# Minibinder mutations against a bacterial antibiotic biosynthesis monooxygenase

The target is a bacterial antibiotic biosynthesis monooxygenase.

Target sequence: MTVLVTAEVQGQTRQGYEGMFSALSDGLKQAPGFVLHTAHPIEGGWRIIEVWQSKAEADQFFAKQVAPHLPPGIHPKRSIQELHSLLRS

Starting minibinder: MASIEEKIKVNEEALEMVRRILKNKDSVSYDEVFDLMRKFEKIFGNDDVTVKLYAFHRTVYPMDKPDLKEVEEEGEALIKALKESIEKLKKQQ

Modelled complex:
Amino acid sequence: MTVLVTAEVQGQTRQGYEGMFSALSDGLKQAPGFVLHTAHPIEGGWRIIEVWQSKAEADQFFAKQVAPHLPPGIHPKRSIQELHSLLRS
Amino acid sequence: MASIEEKIKVNEEALEMVRRILKNKDSVSYDEVFDLMRKFEKIFGNDDVTVKLYAFHRTVYPMDKPDLKEVEEEGEALIKALKESIEKLKKQQ
Repeated sequence: MTVLVTAEVQGQTRQGYEGMFSALSDGLKQAPGFVLHTAHPIEGGWRIIEVWQSKAEADQFFAKQVAPHLPPGIHPKRSIQELHSLLRS
Repeated sequence: MASIEEKIKVNEEALEMVRRILKNKDSVSYDEVFDLMRKFEKIFGNDDVTVKLYAFHRTVYPMDKPDLKEVEEEGEALIKALKESIEKLKKQQ
């Protein structure tokens, strides 16, 4: 089931996000089940919104690729919701 | 680099931590769990147990309010995986 993954990363900075994006973007584009990635700043940190074809694939990418690249003390909180519909261009 | 004994010990630490969380979510902090997950990852890499550990952590400390049913389900699955890992490691001794 296609899922929406929302993460809020308190303490993350623009430079921290951009460093992670640069390091992870190629792996993300090749990741099984990846659909899209967006990000924007919020009060005190950054918000990530992604779509994945399954919860398991999103969890696998987080554990294998994202977590090892997190700066010290930066610990995201994530929520995953099943998507009823997805329409793309 | 980690000995079999060290590998068993880390699995047992994770098992105790999961049981503490299932008994009382507030007994273990976000950072304590995350630090243990990083220790586990350094020893075992990105194996299936490591993935389940990060997935469980997500259910306990979500952006919104935790779903206690999901926490219990993911915690029990993780306990099973940790017990199986310990048994495999003991057979290598």

All structures here are computer models, and every effect on binding is predicted from them rather than measured.

## Trial 1: P62W

Problem: What happens when P62W puts tryptophan in place of a proline in a binder loop?

Solution: Predicted binding is far weaker. Binder Pro62 only grazes target Lys77, Arg78 and Ser79, yet with tryptophan the model cannot place the binder reliably. Proline may hold the loop in shape, or the larger ring may not fit. The starting design remains the current lead.

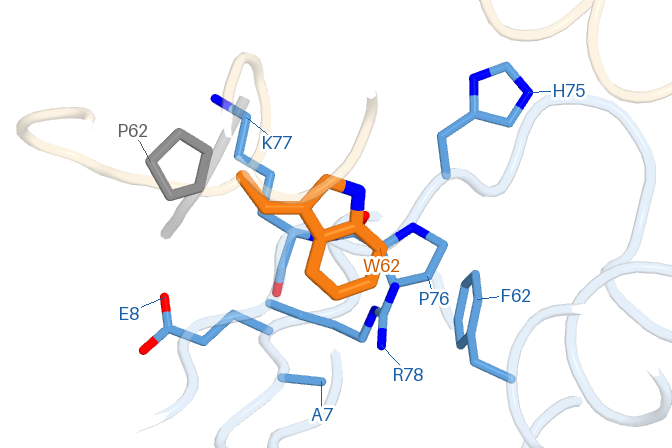
P62W laid onto the earlier design's pose, with the old side chain gray, the new one orange and target residues, including Lys77 and Arg78, blue. Dashes in these pictures mark polar contacts in a single prediction; the text counts only contacts that most of the models share.

## Trial 2: Y30S

Problem: Y30S trades a tyrosine in the binder's second helix for a small serine. Does size matter here?

Solution: The variant ranks about the same and is not kept. Binder Tyr30 lies against target His75, Pro76 and Lys77 and hydrogen-bonds to the backbone of His75 and Pro76, whereas serine makes no lasting contact. New packing may compensate, as binder Phe34 meets target Pro76 and binder Arg58 meets target Lys55.

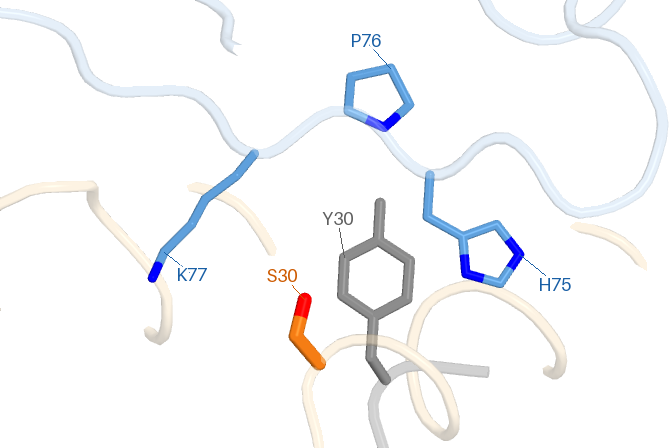
Y30S beside target His75, Pro76 and Lys77.

## Trial 3: R38W

Problem: How does the design respond to R38W, an aromatic replacement for arginine in the second helix?

Solution: It is expected to be a weaker binder, so arginine stays. Binder Arg38 only brushes target Ala67 and Pro68, and the tryptophan variant has no dependable pose. Such light contacts do not explain the loss.

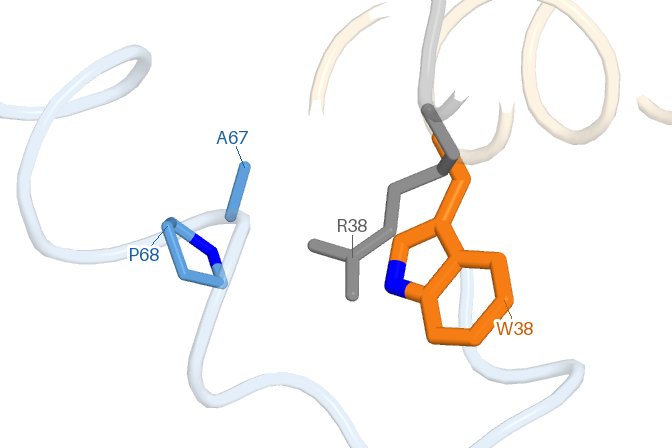
R38W near target Ala67 and Pro68.

## Trial 4: Y30E

Problem: What does a negative charge do at binder position 30, as in Y30E?

Solution: Predicted binding is essentially unchanged, and the current lead keeps tyrosine. Glutamate exchanges the tyrosine's packing and hydrogen bonds for a salt bridge with target Lys77. Among other shifts, binder Arg38 gains a hydrogen bond to the backbone of target Leu70. With serine also tolerated, this position seems to depend on no particular interaction.

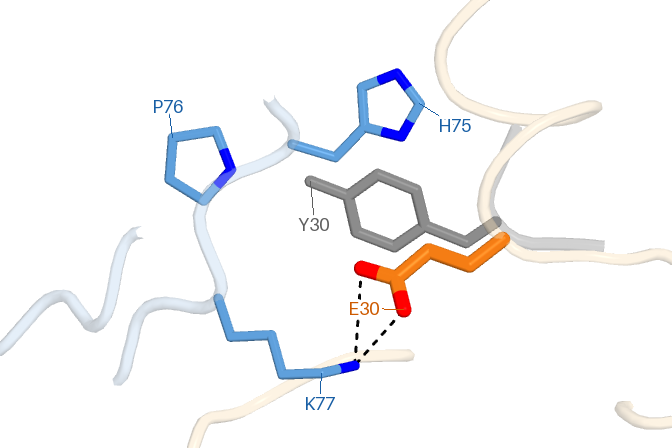
Y30E with target His75, Pro76 and Lys77.

## Trial 5: R19K

Problem: R19K swaps one positive side chain for another in the binder's first helix. What follows?

Solution: The ranking hardly moves. Neither residue makes a lasting contact with the target, and the charge is preserved, which probably accounts for the result. The mutation is not carried forward.

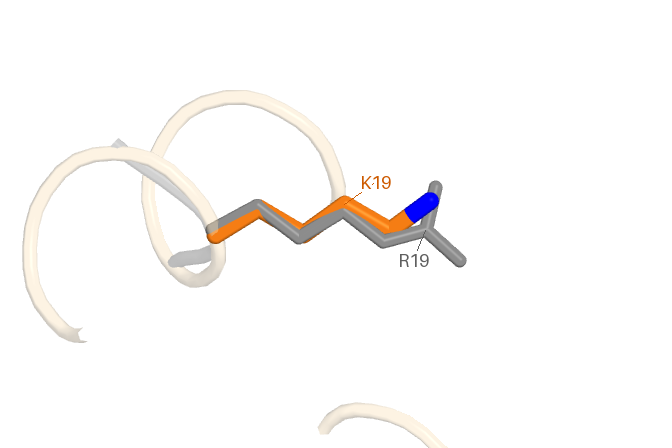
R19K, with no target residue close enough to draw.

## Trial 6: N46W

Problem: How does N46W fare, replacing a small polar residue in a binder loop with tryptophan?

Solution: It is predicted to weaken binding and is dropped. Binder Asn46 rests against target Lys64, while tryptophan also reaches target Gln60 and Ala63. The wider contact does not explain the result, though a large hydrophobic ring may be a poor match for this fairly polar patch.

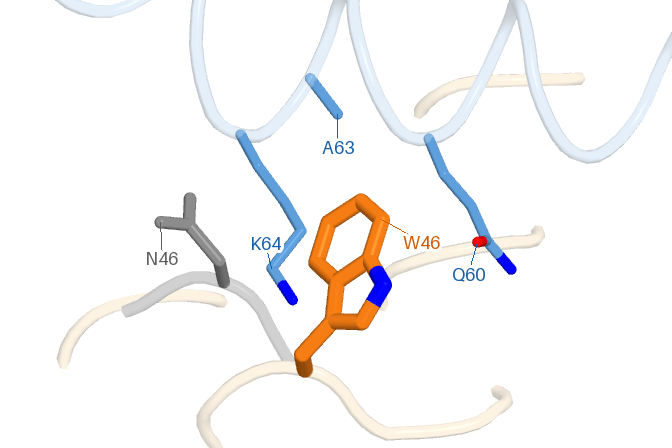
N46W beside target Gln60, Ala63 and Lys64.

## Trial 7: M63I

Problem: M63I replaces a flexible methionine in a binder loop with branched isoleucine. Does the shape matter?

Solution: Predicted binding is stronger, and this variant becomes the current lead. Binder Met63 touches Thr6, Glu8 and Lys77 on the target's strands. Isoleucine keeps those contacts and adds target Ala7, Arg78 and Ser79, while its backbone hydrogen-bonds to Ser79. Side chains that branch near the backbone favor extended conformations, which may help the loop lie along these strands.

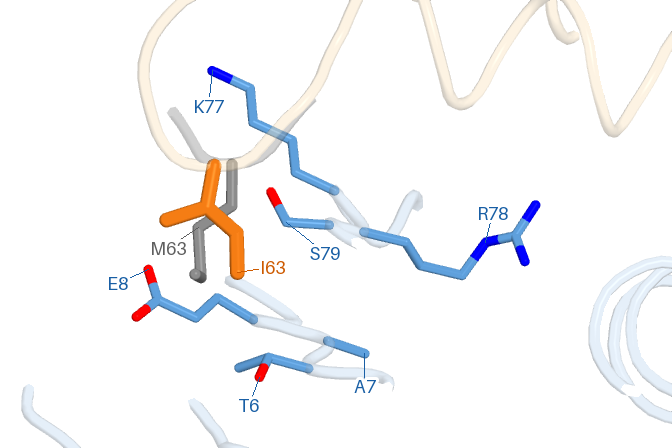
M63I against target Thr6 to Glu8 and Lys77 to Ser79.

## Trial 8: F34W

Problem: What comes of enlarging an aromatic ring in the binder's second helix with F34W?

Solution: The variant ranks higher, so Trp34 joins Ile63 in the current lead. In the preceding lead, binder Phe34 contacts only target Leu70. Tryptophan spans target Phe62, Ala67, Leu70, His75 and Pro76 and hydrogen-bonds to His75. This largely hydrophobic patch appears to have room for the broader ring, which also offers an NH group that phenylalanine lacks.

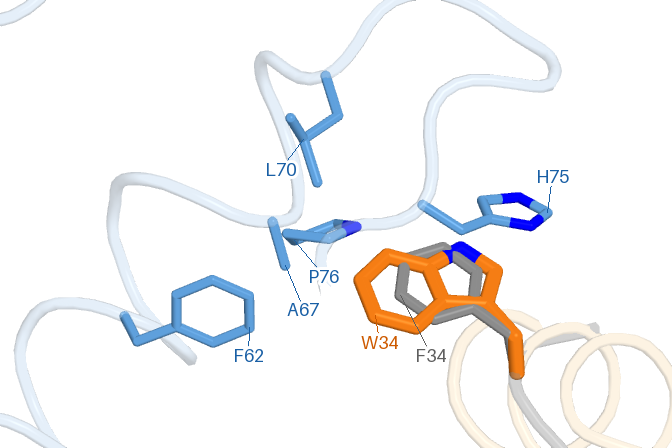
F34W among target Phe62, Ala67, Leu70, His75 and Pro76.

## Trial 9: R58M and I63Y

Problem: R58M removes a charge from the binder's third helix, and I63Y puts an aromatic ring in the following loop. What is their joint effect?

Solution: By the model, this variant is far less likely to bind, and neither mutation is kept. Binder Arg58 forms a salt bridge with target Asp59 and leans on target Arg78 and Ile80. Methionine loses the bridge and settles against target Phe62, Pro76, Lys77 and Arg78.

Binder Tyr63 lacks isoleucine's contact with target Ala7 and its backbone hydrogen bond to target Ser79. The salt bridge from binder Glu70 to target Lys55 also disappears. These losses may outweigh the new contacts, but neither mutation can be blamed alone.

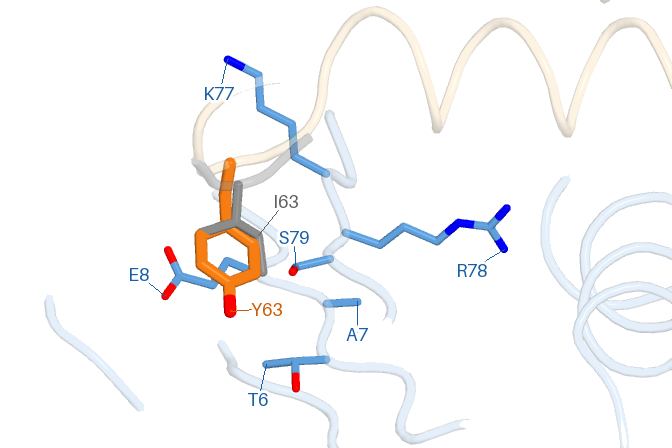
I63Y with target Thr6 to Glu8 and Lys77 to Ser79.

## Trial 10: P62L

Problem: How does leucine, smaller than tryptophan, behave in the binder loop in P62L?

Solution: The design ranks far lower, so proline stays. Its glancing contacts with target Lys77, Arg78 and Ser79 give way to a complex with no reliable arrangement. Since two quite different replacements fare alike, proline's constraint on the backbone may be what matters, perhaps by positioning binder residue 63.

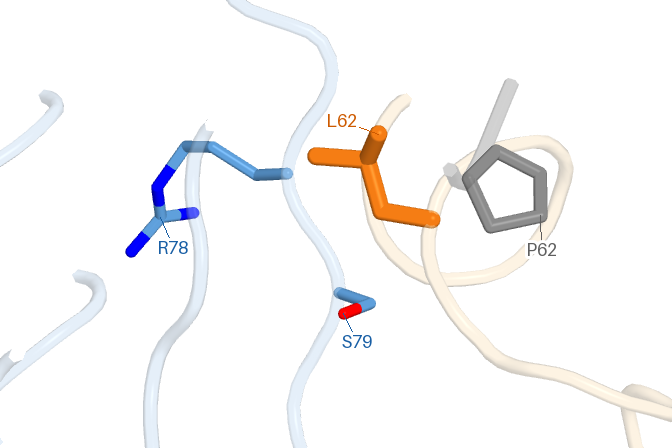
P62L near target Arg78 and Ser79.

## Trial 11: R58K and Y61G

Problem: What if R58K keeps the positive charge in the third helix while Y61G removes a side chain from the adjoining loop?

Solution: The pair is predicted to weaken binding greatly and is set aside. In the current lead, binder Arg58 pairs with target Asp59, and binder Tyr61 just skims target Lys77 and Arg78. The variant's pose is too uncertain to interpret. Lysine may not reproduce arginine's geometry, or glycine may loosen the loop, but this trial cannot separate the two.

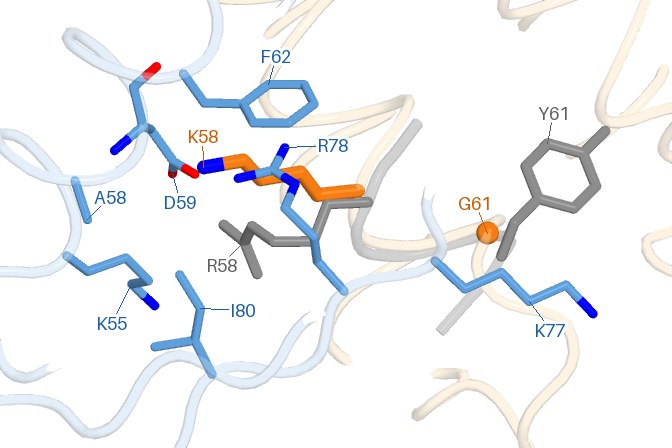
R58K and Y61G laid onto the earlier design's pose, near target residues including Asp59, Lys77, Arg78 and Ile80.

## Trial 12: I43V

Problem: I43V shortens a side chain in the binder's second helix by one carbon. Does it register?

Solution: Predicted binding stays about level, and the current lead is unchanged. Neither isoleucine nor valine consistently touches the target, and the binder presumably absorbs this small difference.

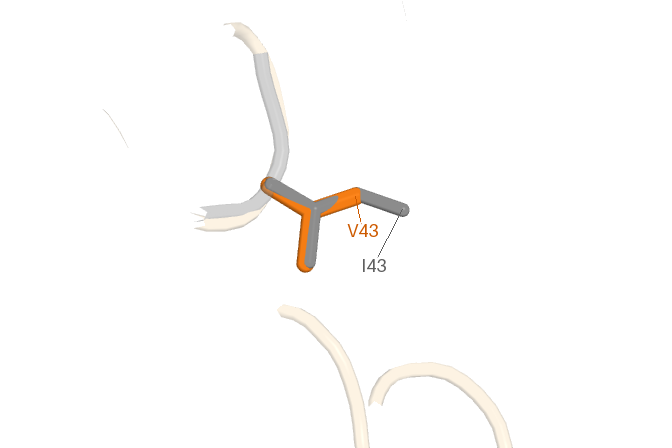
I43V, with no target residue near enough to show.

## Trial 13: D31I

Problem: What is the effect of D31I, which makes an acidic position in the second helix hydrophobic?

Solution: The variant is expected to be a weaker binder, so aspartate is retained. Binder Asp31 hydrogen-bonds to target His75, whereas isoleucine merely rests against it. Binder Trp34 also loses contact with target Ala67, although binder Tyr30 picks up target Lys77. The histidine seems to prefer a polar partner here.

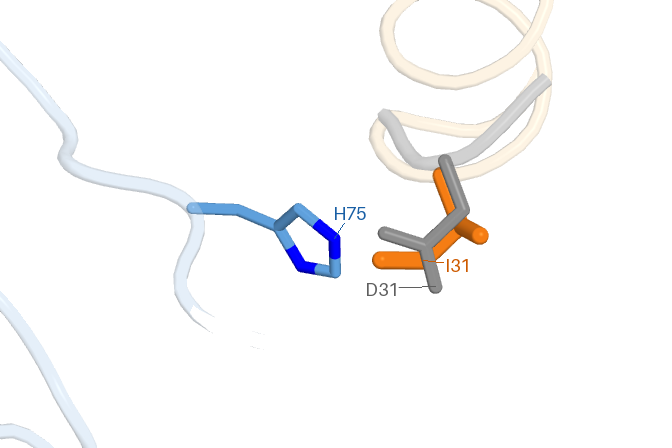
D31I next to target His75.

## Trial 14: K25P and E41Q

Problem: K25P places proline in a binder loop, and E41Q neutralizes a glutamate in the second helix. How does the pair perform?

Solution: Predicted binding is much stronger, and both mutations enter the current lead. Binder Glu41 scarcely reaches target Ala63 and Pro68, while glutamine hydrogen-bonds to the backbone of that alanine. Its amide can donate a hydrogen bond, which a charged glutamate cannot.

Binder position 25 has no persistent target contact before or after, though proline may stiffen its loop. The gain comes even as binder Tyr30 loses its hydrogen bond to target His75 and binder Trp34 stops packing against that histidine. Neither mutation is tested alone, so the credit belongs to the pair.

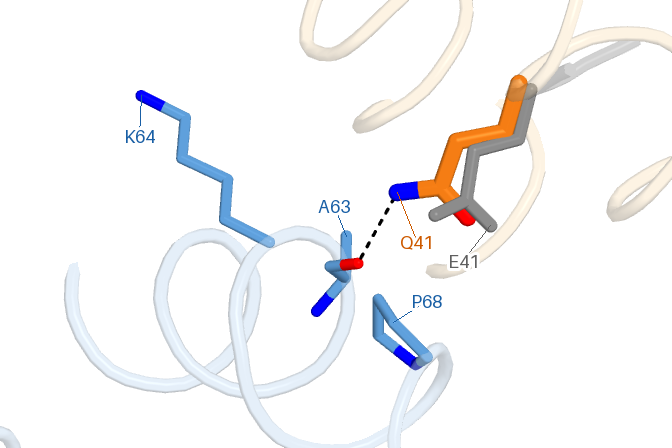
E41Q beside target Ala63, Lys64 and Pro68.

## Trial 15: R58G and I63M

Problem: What happens when R58G puts glycine in the third helix and I63M returns methionine to the loop?

Solution: The variant ranks lower and is not kept. Glycine gives up arginine's salt bridge to target Asp59 and its packing against target Arg78 and Ile80. Binder Met63 still lies along the strands, with a backbone hydrogen bond to target Arg78 instead of Ser79. A new salt bridge between binder Glu74 and target Lys55 may cushion the loss, but each mutation's share is unknown.

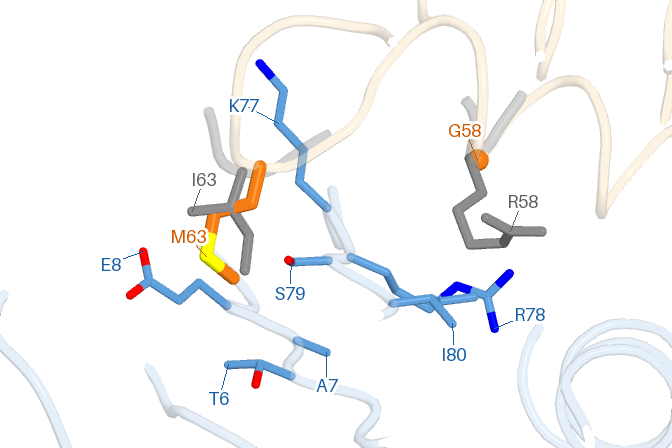
I63M and R58G with target Thr6 to Glu8 and Lys77 to Ile80.

## Trial 16: Y54L

Problem: Y54L exchanges an aromatic side chain in the third helix for an aliphatic one. How do they compare?

Solution: Leucine is predicted to weaken binding sharply, so tyrosine stays. Binder Tyr54 covers target Phe62, Ala63 and Ala67, while leucine loses Ala67 and touches target Asp59 instead. Nearby, binder Val51 takes over from binder Ala55 in contacting that aspartate. These modest shifts do not fully explain so large a drop, though a flat ring may fit the patch more closely.

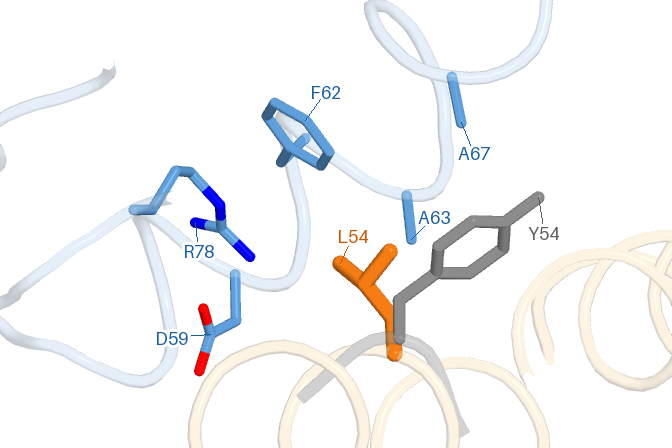
Y54L with target Asp59, Phe62, Ala63, Ala67 and Arg78.

## The final design: K25P, F34W, E41Q and M63I

The best design overall comes from trial 14 and is expected to be a far stronger binder than the start. The model is confident in its interface.

Final sequence: MASIEEKIKVNEEALEMVRRILKNPDSVSYDEVWDLMRKFQKIFGNDDVTVKLYAFHRTVYPIDKPDLKEVEEEGEALIKALKESIEKLKKQQ

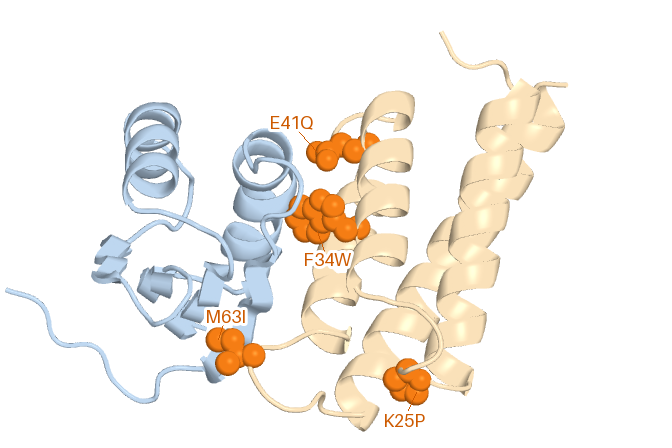
The final complex, with the target pale blue, the binder pale orange and side chains that differ from the start as orange spheres.

## What this target wants from a binder

The predictions favor aromatic coverage of the hydrophobic patch around target Phe62, Ala67, Leu70 and Pro76, supplied by binder Trp34 and Tyr54. Along the target's strands, they favor isoleucine at binder position 63, with its backbone bonded to target Ser79 and a proline just before it.

Polar partners complete the modelled interface, with binder Asp31 bonding to target His75. Binder Gln41 reaches the backbone of target Ala63, though its benefit is seen only together with binder Pro25. Binder Arg58 pairs with target Asp59 despite the nearby positive charges of target Lys55 and Arg78. Every variant lacking this arginine ranks lower, but each also carries a second mutation.

Binder position 30 tolerates serine or glutamate, and positions 19 and 43 accept conservative swaps. The predictions disfavor replacing binder Pro62 with a large hydrophobic residue, or placing leucine at binder position 54, isoleucine at 31, or tryptophan at 38 or 46. Of the sites tried, they reward tryptophan only at position 34, where it faces a broad hydrophobic surface.